Biochemist: The target is a CRM domain-containing protein from Desulfurococcaceae.

Its sequence is: MRKKERKVGEVLSEPARVRLGKNGINENVLNEIKRHLDEEKIIKVKVLKSLIKMGYEVNQVAEEVASALNAEIIDVRGHTFTLRSKPKRS

The starting nanobody, numbered sequentially along its chain, is: QVQLQESGGGLVQAGGSLRLSCAASGRISRIVNTGWYRQAPGKERELVATIYNGGSTYYADSVRGRFTIARDNAKNTVYLQMNSLNPEDTAVYYCNAFLLDEVDGQFKTYWGQGTQVTVSS

Co-folded model of the target and the binder:
């Protein structure tokens, strides 16, 4: 059965769906990312320069978000990272 | 239901040190971060330090180099070591935890009741 999962190439070529700014990884943003993963299986997130200037590193942010959501990091480049839902298999 | 209990506040002279503790209890599952905030009279609550589940830390510029946040995962406790205190550090210090609420499946923030830190000149 085909999934509603978007192709990785399409996601990597589009603007990020969610942006992380001065408020960091907060309740509203994390729940928004979770909703996108649940619905579309893949999401690209942008780490804004304002957060990076506060000392956050994109790789560290990606790892913290992926860990919180039990998601797979499939790309990290520039100021973006892309997560994918882990499939459930019997 | 998660409960946070701060301890370690008090009165200290300028140049002194205090260590705050924040113990978490209840149903603790997926933690995103744990941190310390402070609120001085007449001011907004501000972030002091945050530690993420993976160990990354962030400090407000005003405390960088003087304060250290650390987590003891075995005890579900986060510490804030505060050195070289000055009167401007006087505030009520609150810990918080940002974690998964198992009842509704949403990530939520929980707050402690706060502990007073007073730094005399």

Structural biologist: All structures and effects on binding here are computed predictions, with no experimental test behind them.

Biochemist: What does Y52→V do in the nanobody's CDR2?

Structural biologist: It ranks lower than the starting design, which stays. Tyrosine lies against the target's I25, Y56 and E64 and hydrogen-bonds to Y56. Valine lacks both that reach and the hydroxyl, a plausible cause, though this design cannot be placed reliably on the target.

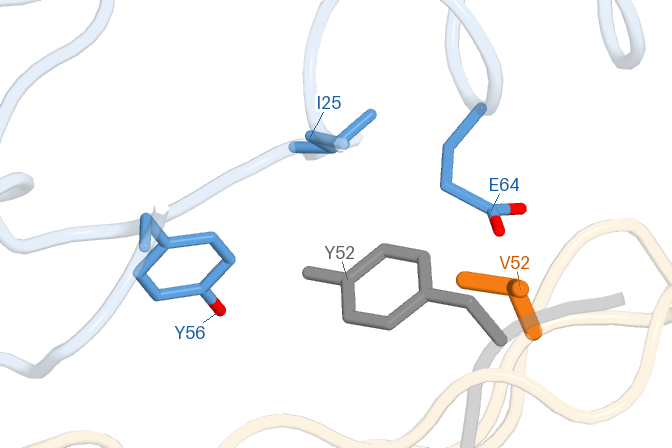
Y52→V near target I25, Y56 and E64, with the old side chain gray, the new one orange and target residues blue. In every panel, a dashed line is a polar contact in that particular model; a bond that most other predictions lack is treated as absent in the text.

Biochemist: How about G55→H/F107→D, in CDR2 and CDR3?

Structural biologist: The pair scores below the start and is dropped. G55 only grazes target E64, whereas F107 rests against target L30, A68 and L69, with a backbone hydrogen bond to N31. A carboxylate probably suits that nonpolar patch poorly, but the new arrangement is uncertain and the two mutations cannot be separated.

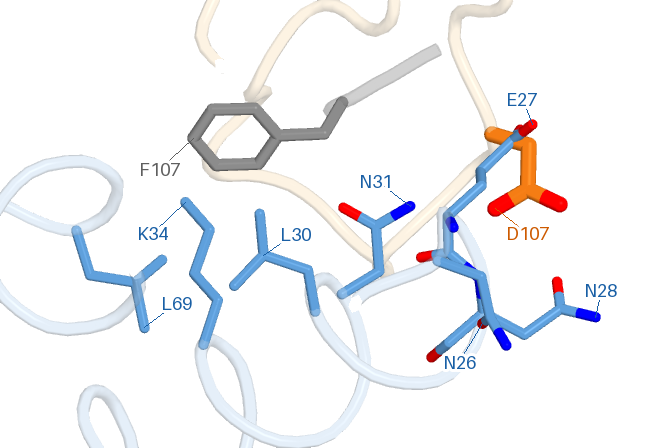
F107→D, overlaid on the earlier design's pose, near target L30, N31, K34 and L69.

Biochemist: And R30→Y in CDR1?

Structural biologist: It ranks about level with the start, so arginine stays. Both side chains touch target A68, and tyrosine trades a hydrogen bond to that residue's backbone for one to target S67, perhaps an even exchange. The nanobody's Q106 also loses contact with target N31.

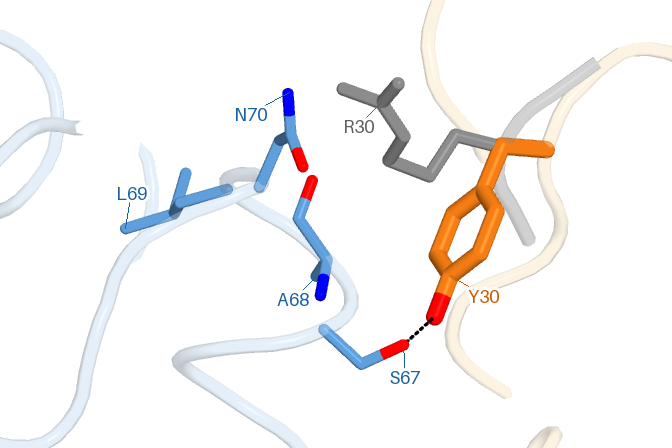
R30→Y beside target S67, A68, L69 and N70.

Biochemist: What happens with G54→D in CDR2?

Structural biologist: That ranks lower than the start and is set aside. Glycine's backbone hydrogen-bonds to target E64. Aspartate would bring negative charge toward that glutamate, so repulsion is a reasonable guess, with no dependable structure to confirm it.

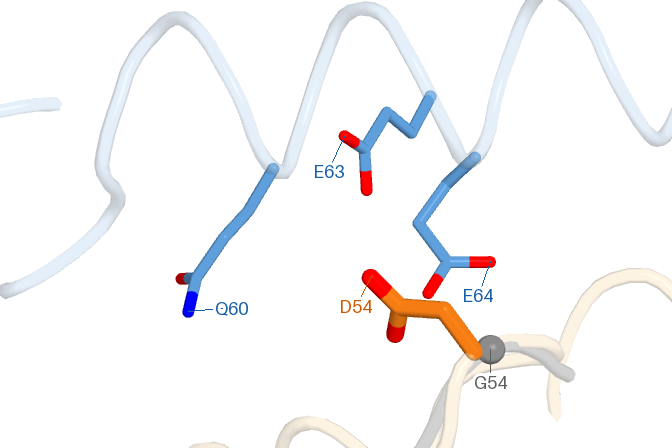
G54→D, overlaid on the earlier design's pose, near target Q60, E63 and E64.

Biochemist: What about Y52→I/F98→Y, spanning CDR2 and CDR3?

Structural biologist: It roughly ties with the start, and neither mutation is kept. The nanobody shifts: residue 52 leaves target I25 and Y56, keeps E64 and reaches S67. Of the phenylalanine's target neighbors, Y98 retains I25 and L30, loses N26 and E27, and adds a hydrogen bond to I25's backbone. Nanobody Y58 leaves target Y56 while L47 meets it, V32 reaches target A68, and T50 hydrogen-bonds to target E64. Gains and losses may cancel.

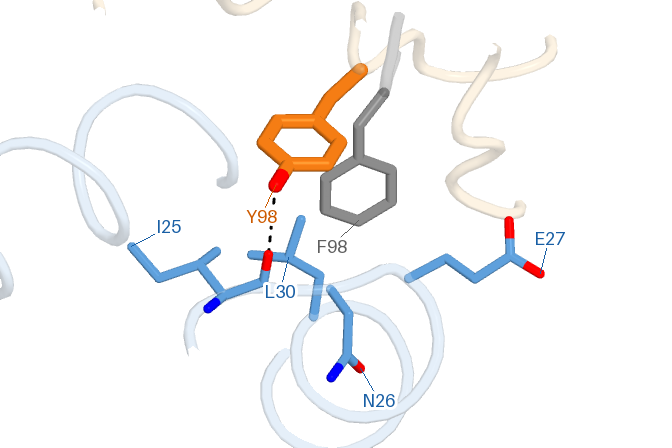
F98→Y among target I25, N26, E27 and L30.

Biochemist: How does F107→L fare?

Structural biologist: It scores below the start, so phenylalanine remains. Leucine is still hydrophobic, but may not cover target L30, A68 and L69 as the broad ring does. Its own contacts are too uncertain to describe.

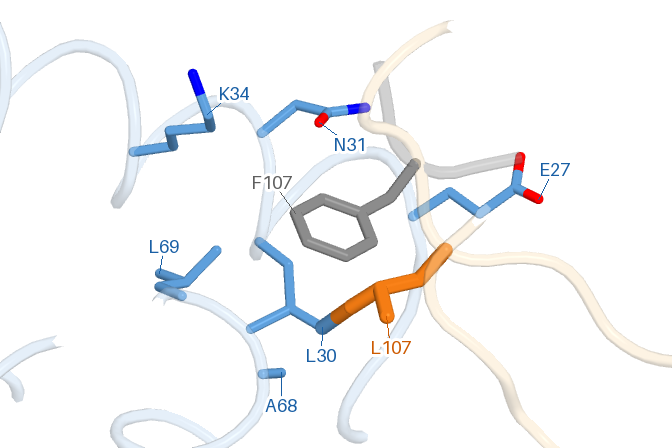
F107→L near target L30, N31, A68 and L69.

Biochemist: And the same substitution elsewhere in CDR3, F98→L?

Structural biologist: This ranks far higher and becomes the best design so far. Leucine keeps contact with target N26, E27 and L30 but gives up I25. Elsewhere, nanobody E44 forms a salt bridge with target K22, L47 meets target M54, and Y59 makes a backbone-to-backbone hydrogen bond with that methionine, while Q106 loses target N31. The smaller side chain may let the nanobody settle more comfortably.

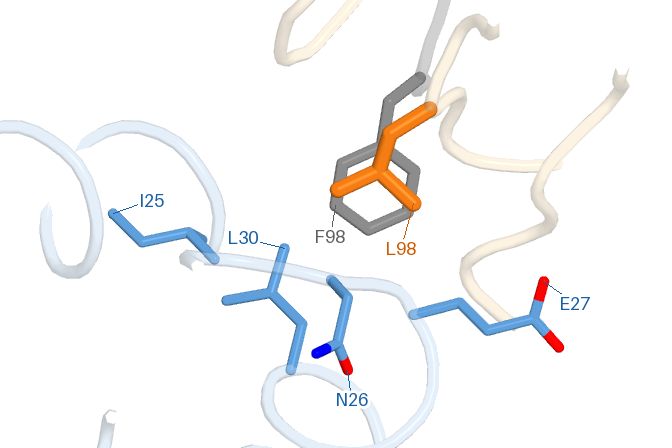
F98→L among target I25, N26, E27 and L30.

Biochemist: With L98 in place, what does Y52→W do?

Structural biologist: The ranking hardly moves, and tyrosine stays. Tryptophan still lies against target I25 and E64, but loses the contact and hydrogen bond with Y56. The salt bridge from nanobody E44 to target K22 also goes. A large ring may be enough here without the hydroxyl.

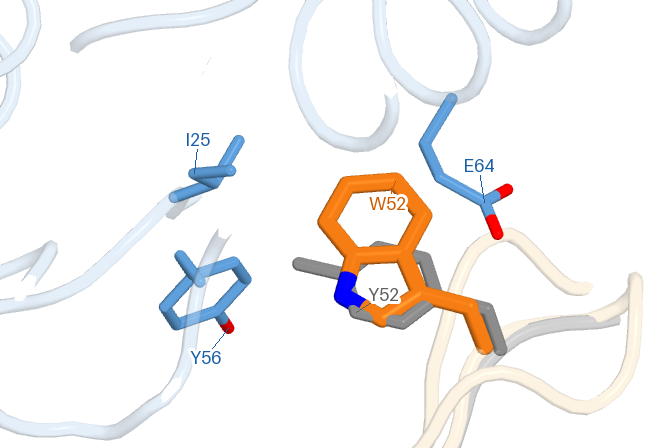
Y52→W beside target I25, Y56 and E64.

Biochemist: What comes of G54→L/Y58→V, both in CDR2?

Structural biologist: It scores above the best design so far, and both mutations carry forward. G54 has no consistent contact in the L98 design, whereas leucine lies along the target helix at E63, E64 and S67, its backbone hydrogen-bonding to E64. V58 keeps target Y56 but loses G55. Nanobody S56 gains packing and a backbone hydrogen bond with target E64, and Q106 regains target N31, while the links to target K22 and M54 disappear. Better coverage of the helix may outweigh those losses, though neither mutation is tested alone.

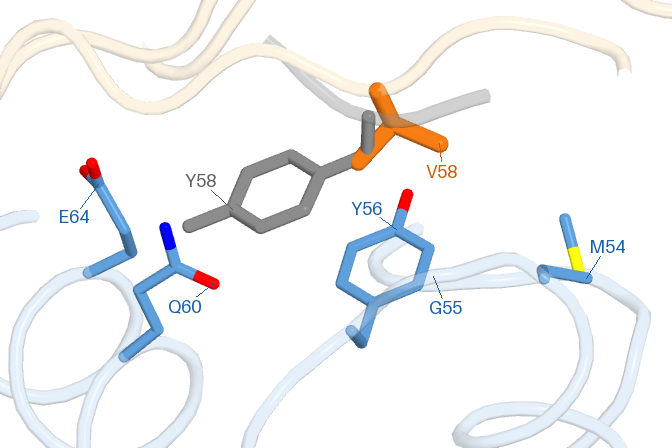
Y58→V near target M54, G55, Y56, Q60 and E64.

Biochemist: From there, what about L54→A/Q106→R?

Structural biologist: That design ranks lower and is discarded. Alanine preserves the backbone hydrogen bond to target E64 but loses leucine's packing along E63, E64 and S67. In CDR3, arginine only brushes target N31, where glutamine sits snugly. Either loss could be responsible.

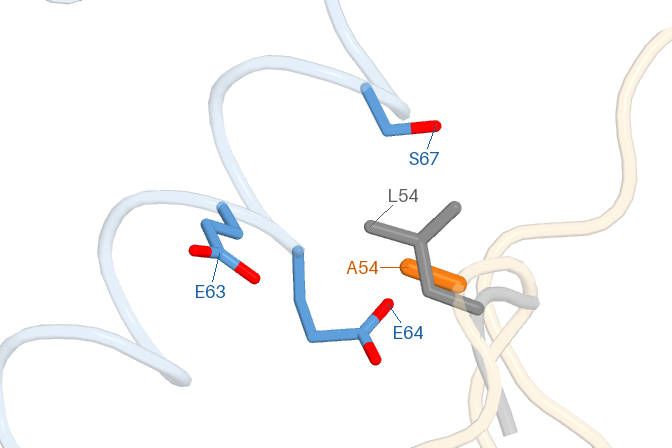
L54→A beside target E63, E64 and S67.

Biochemist: How does L98→I compare?

Structural biologist: It ranks higher, making it the best design so far. Isoleucine retains only target N26, dropping E27 and L30, while nanobody F107 gains target K34. Branching closer to the backbone may adjust how CDR3 sits, but the contacts alone do not clearly explain the gain.

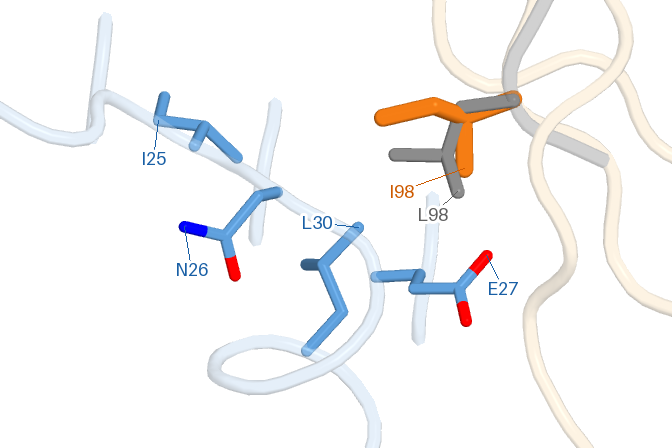
L98→I among target I25, N26, E27 and L30.

Biochemist: And F107→Q on the I98 design?

Structural biologist: It scores far below that design and is not kept. The ring now touches target E27, L30, N31, K34, A68 and L69, bridging two helical stretches. A flexible, polar glutamine probably cannot fill that space in the same way, and no trustworthy placement emerges for it.

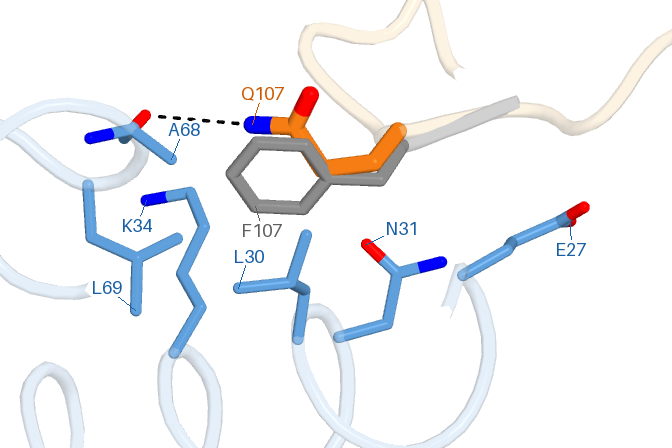
F107→Q near target E27, L30, N31, K34, A68 and L69.

Biochemist: What does G105→R do in CDR3?

Structural biologist: It comes out about even with the best design so far, so glycine stays. Glycine skims target N31 and K34, while arginine hydrogen-bonds to K34 through its own backbone. The long, charged side chain seems to add little.

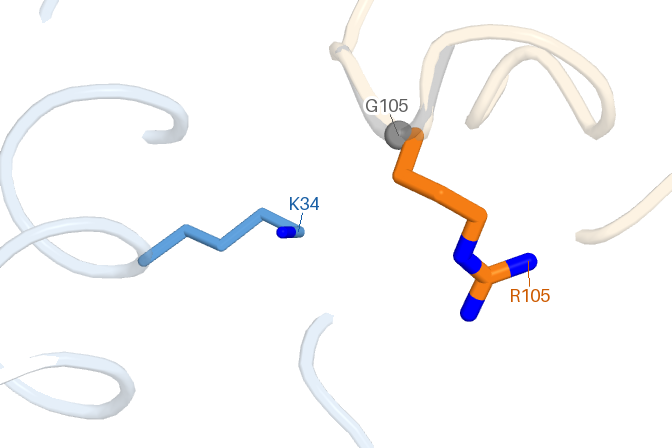
G105→R beside target K34.

Biochemist: How about F107→Y/T109→V, also in CDR3?

Structural biologist: Together they rank lower, and both are dropped. Tyrosine keeps most of the ring's contacts and hydrogen-bonds to target A68's backbone, but loses packing with K34 and A68. T109 hydrogen-bonds to target E27 through both backbone and side chain, whereas valine merely touches it, as nanobody I98 now does. Losing those bonds could matter, as could adding a hydroxyl to the ring.

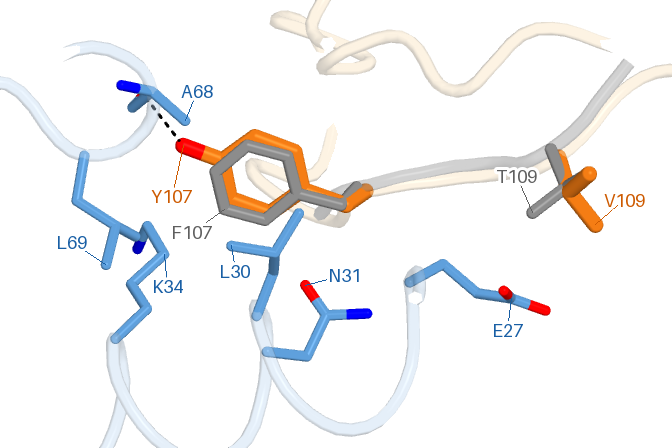
F107→Y/T109→V near target E27, L30, N31, K34, A68 and L69.

Biochemist: And G105→L?

Structural biologist: Its rank is essentially unchanged, and it is not adopted. Glycine's glancing contacts with target N31 and K34 become a glancing contact with K34 alone. As with arginine, there seems to be little for a side chain to grip.

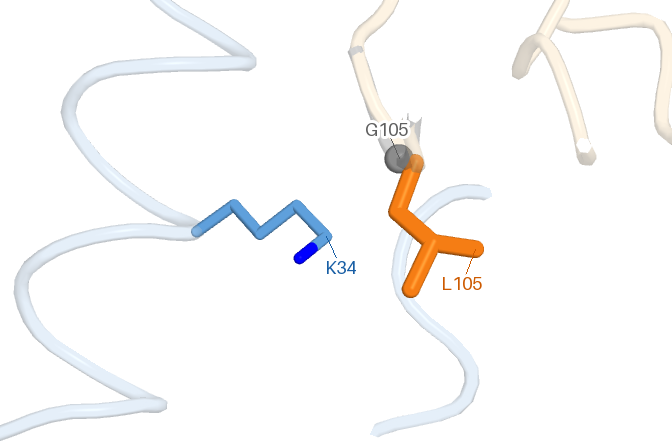
G105→L beside target K34.

Biochemist: What happens with L100→A/F107→L in CDR3?

Structural biologist: The pair ranks far lower than the best design so far, which stands. Alanine loses a faint contact with target K34. L107 keeps only target L30 and the backbone hydrogen bond to N31. Nanobody R30, N33 and D104 gain hydrogen bonds to target S67, I25 and K34, respectively, but R30, V32 and Q106 lose packing with target A68, L30 and N31. The earlier F107→L result points toward the missing ring, although L100→A may contribute.

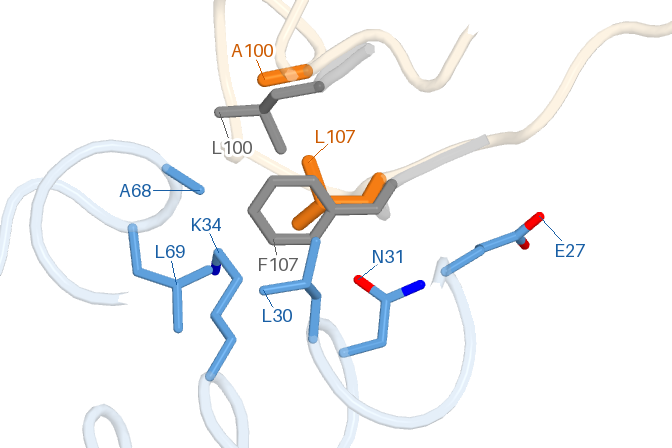
L100→A/F107→L near target L30, N31, K34, A68 and L69.

Biochemist: What about V32→R in CDR1?

Structural biologist: It scores far below the best design so far, so valine stays. Valine nestles against target L30 and A68. Arginine leaves L30, keeps A68 and hydrogen-bonds to its backbone, while nanobody R30 loses its hold there and Y52 loses its hydrogen bond to target Y56. New contacts from nanobody N33, S56 and Y59 to target I25, Y56 and M54 apparently do not compensate. A long, charged residue probably fits this nonpolar spot badly.

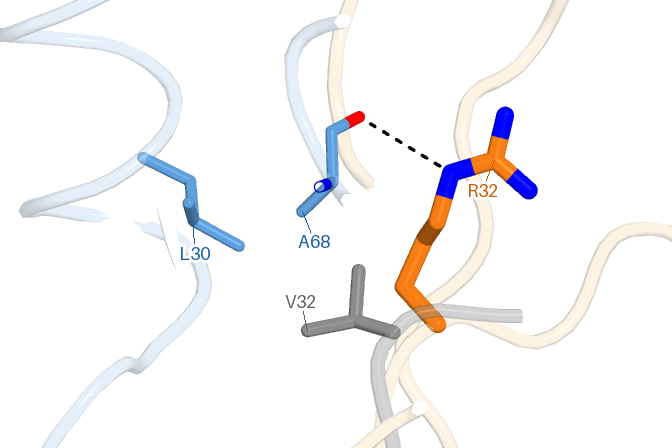
V32→R beside target L30 and A68.

Biochemist: Which design is best overall?

Structural biologist: The one carrying G54→L/Y58→V/F98→I. It ranks far higher than the start, and its interface is predicted with confidence.

Its sequence is: QVQLQESGGGLVQAGGSLRLSCAASGRISRIVNTGWYRQAPGKERELVATIYNLGSTVYADSVRGRFTIARDNAKNTVYLQMNSLNPEDTAVYYCNAILLDEVDGQFKTYWGQGTQVTVSS

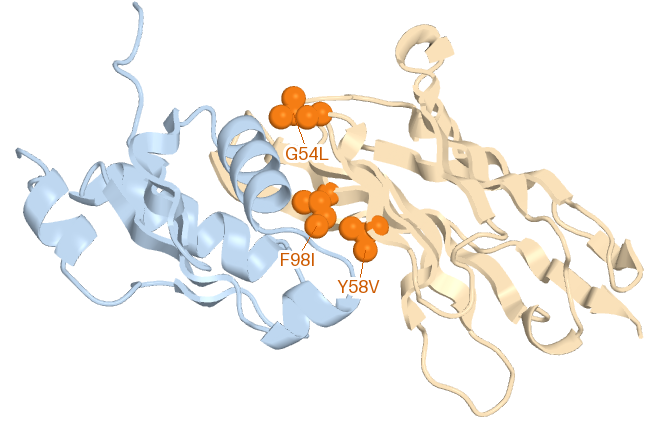
The final complex, with the target pale blue, the nanobody pale orange and side chains that differ from the start as orange spheres.

Biochemist: So what does this target want from a binder?

Structural biologist: The predictions favor nonpolar cover over target L30, A68 and L69, supplied by phenylalanine at nanobody position 107 and a compact valine at 32. At 98 they prefer an aliphatic side chain to a ring, with isoleucine ahead of leucine. In CDR2 they favor leucine at 54 along the target's E63 to S67 stretch, paired with valine at 58. Position 52 accepts tyrosine or tryptophan, while isoleucine holds level in a shifted pose alongside Y98. Hydrogen bonds surround this packing, from CDR2 to target E64 and S67, from R30 to target A68, and from T109 to target E27.

The predictions argue against replacing nanobody F107, even with leucine, and against arginine at 32, aspartate at 54 or valine at 52. The mutations at 30 and 105 make little difference. Overall, they appear to reward side chains that fit the surface, since several designs gain new hydrogen bonds without ranking higher.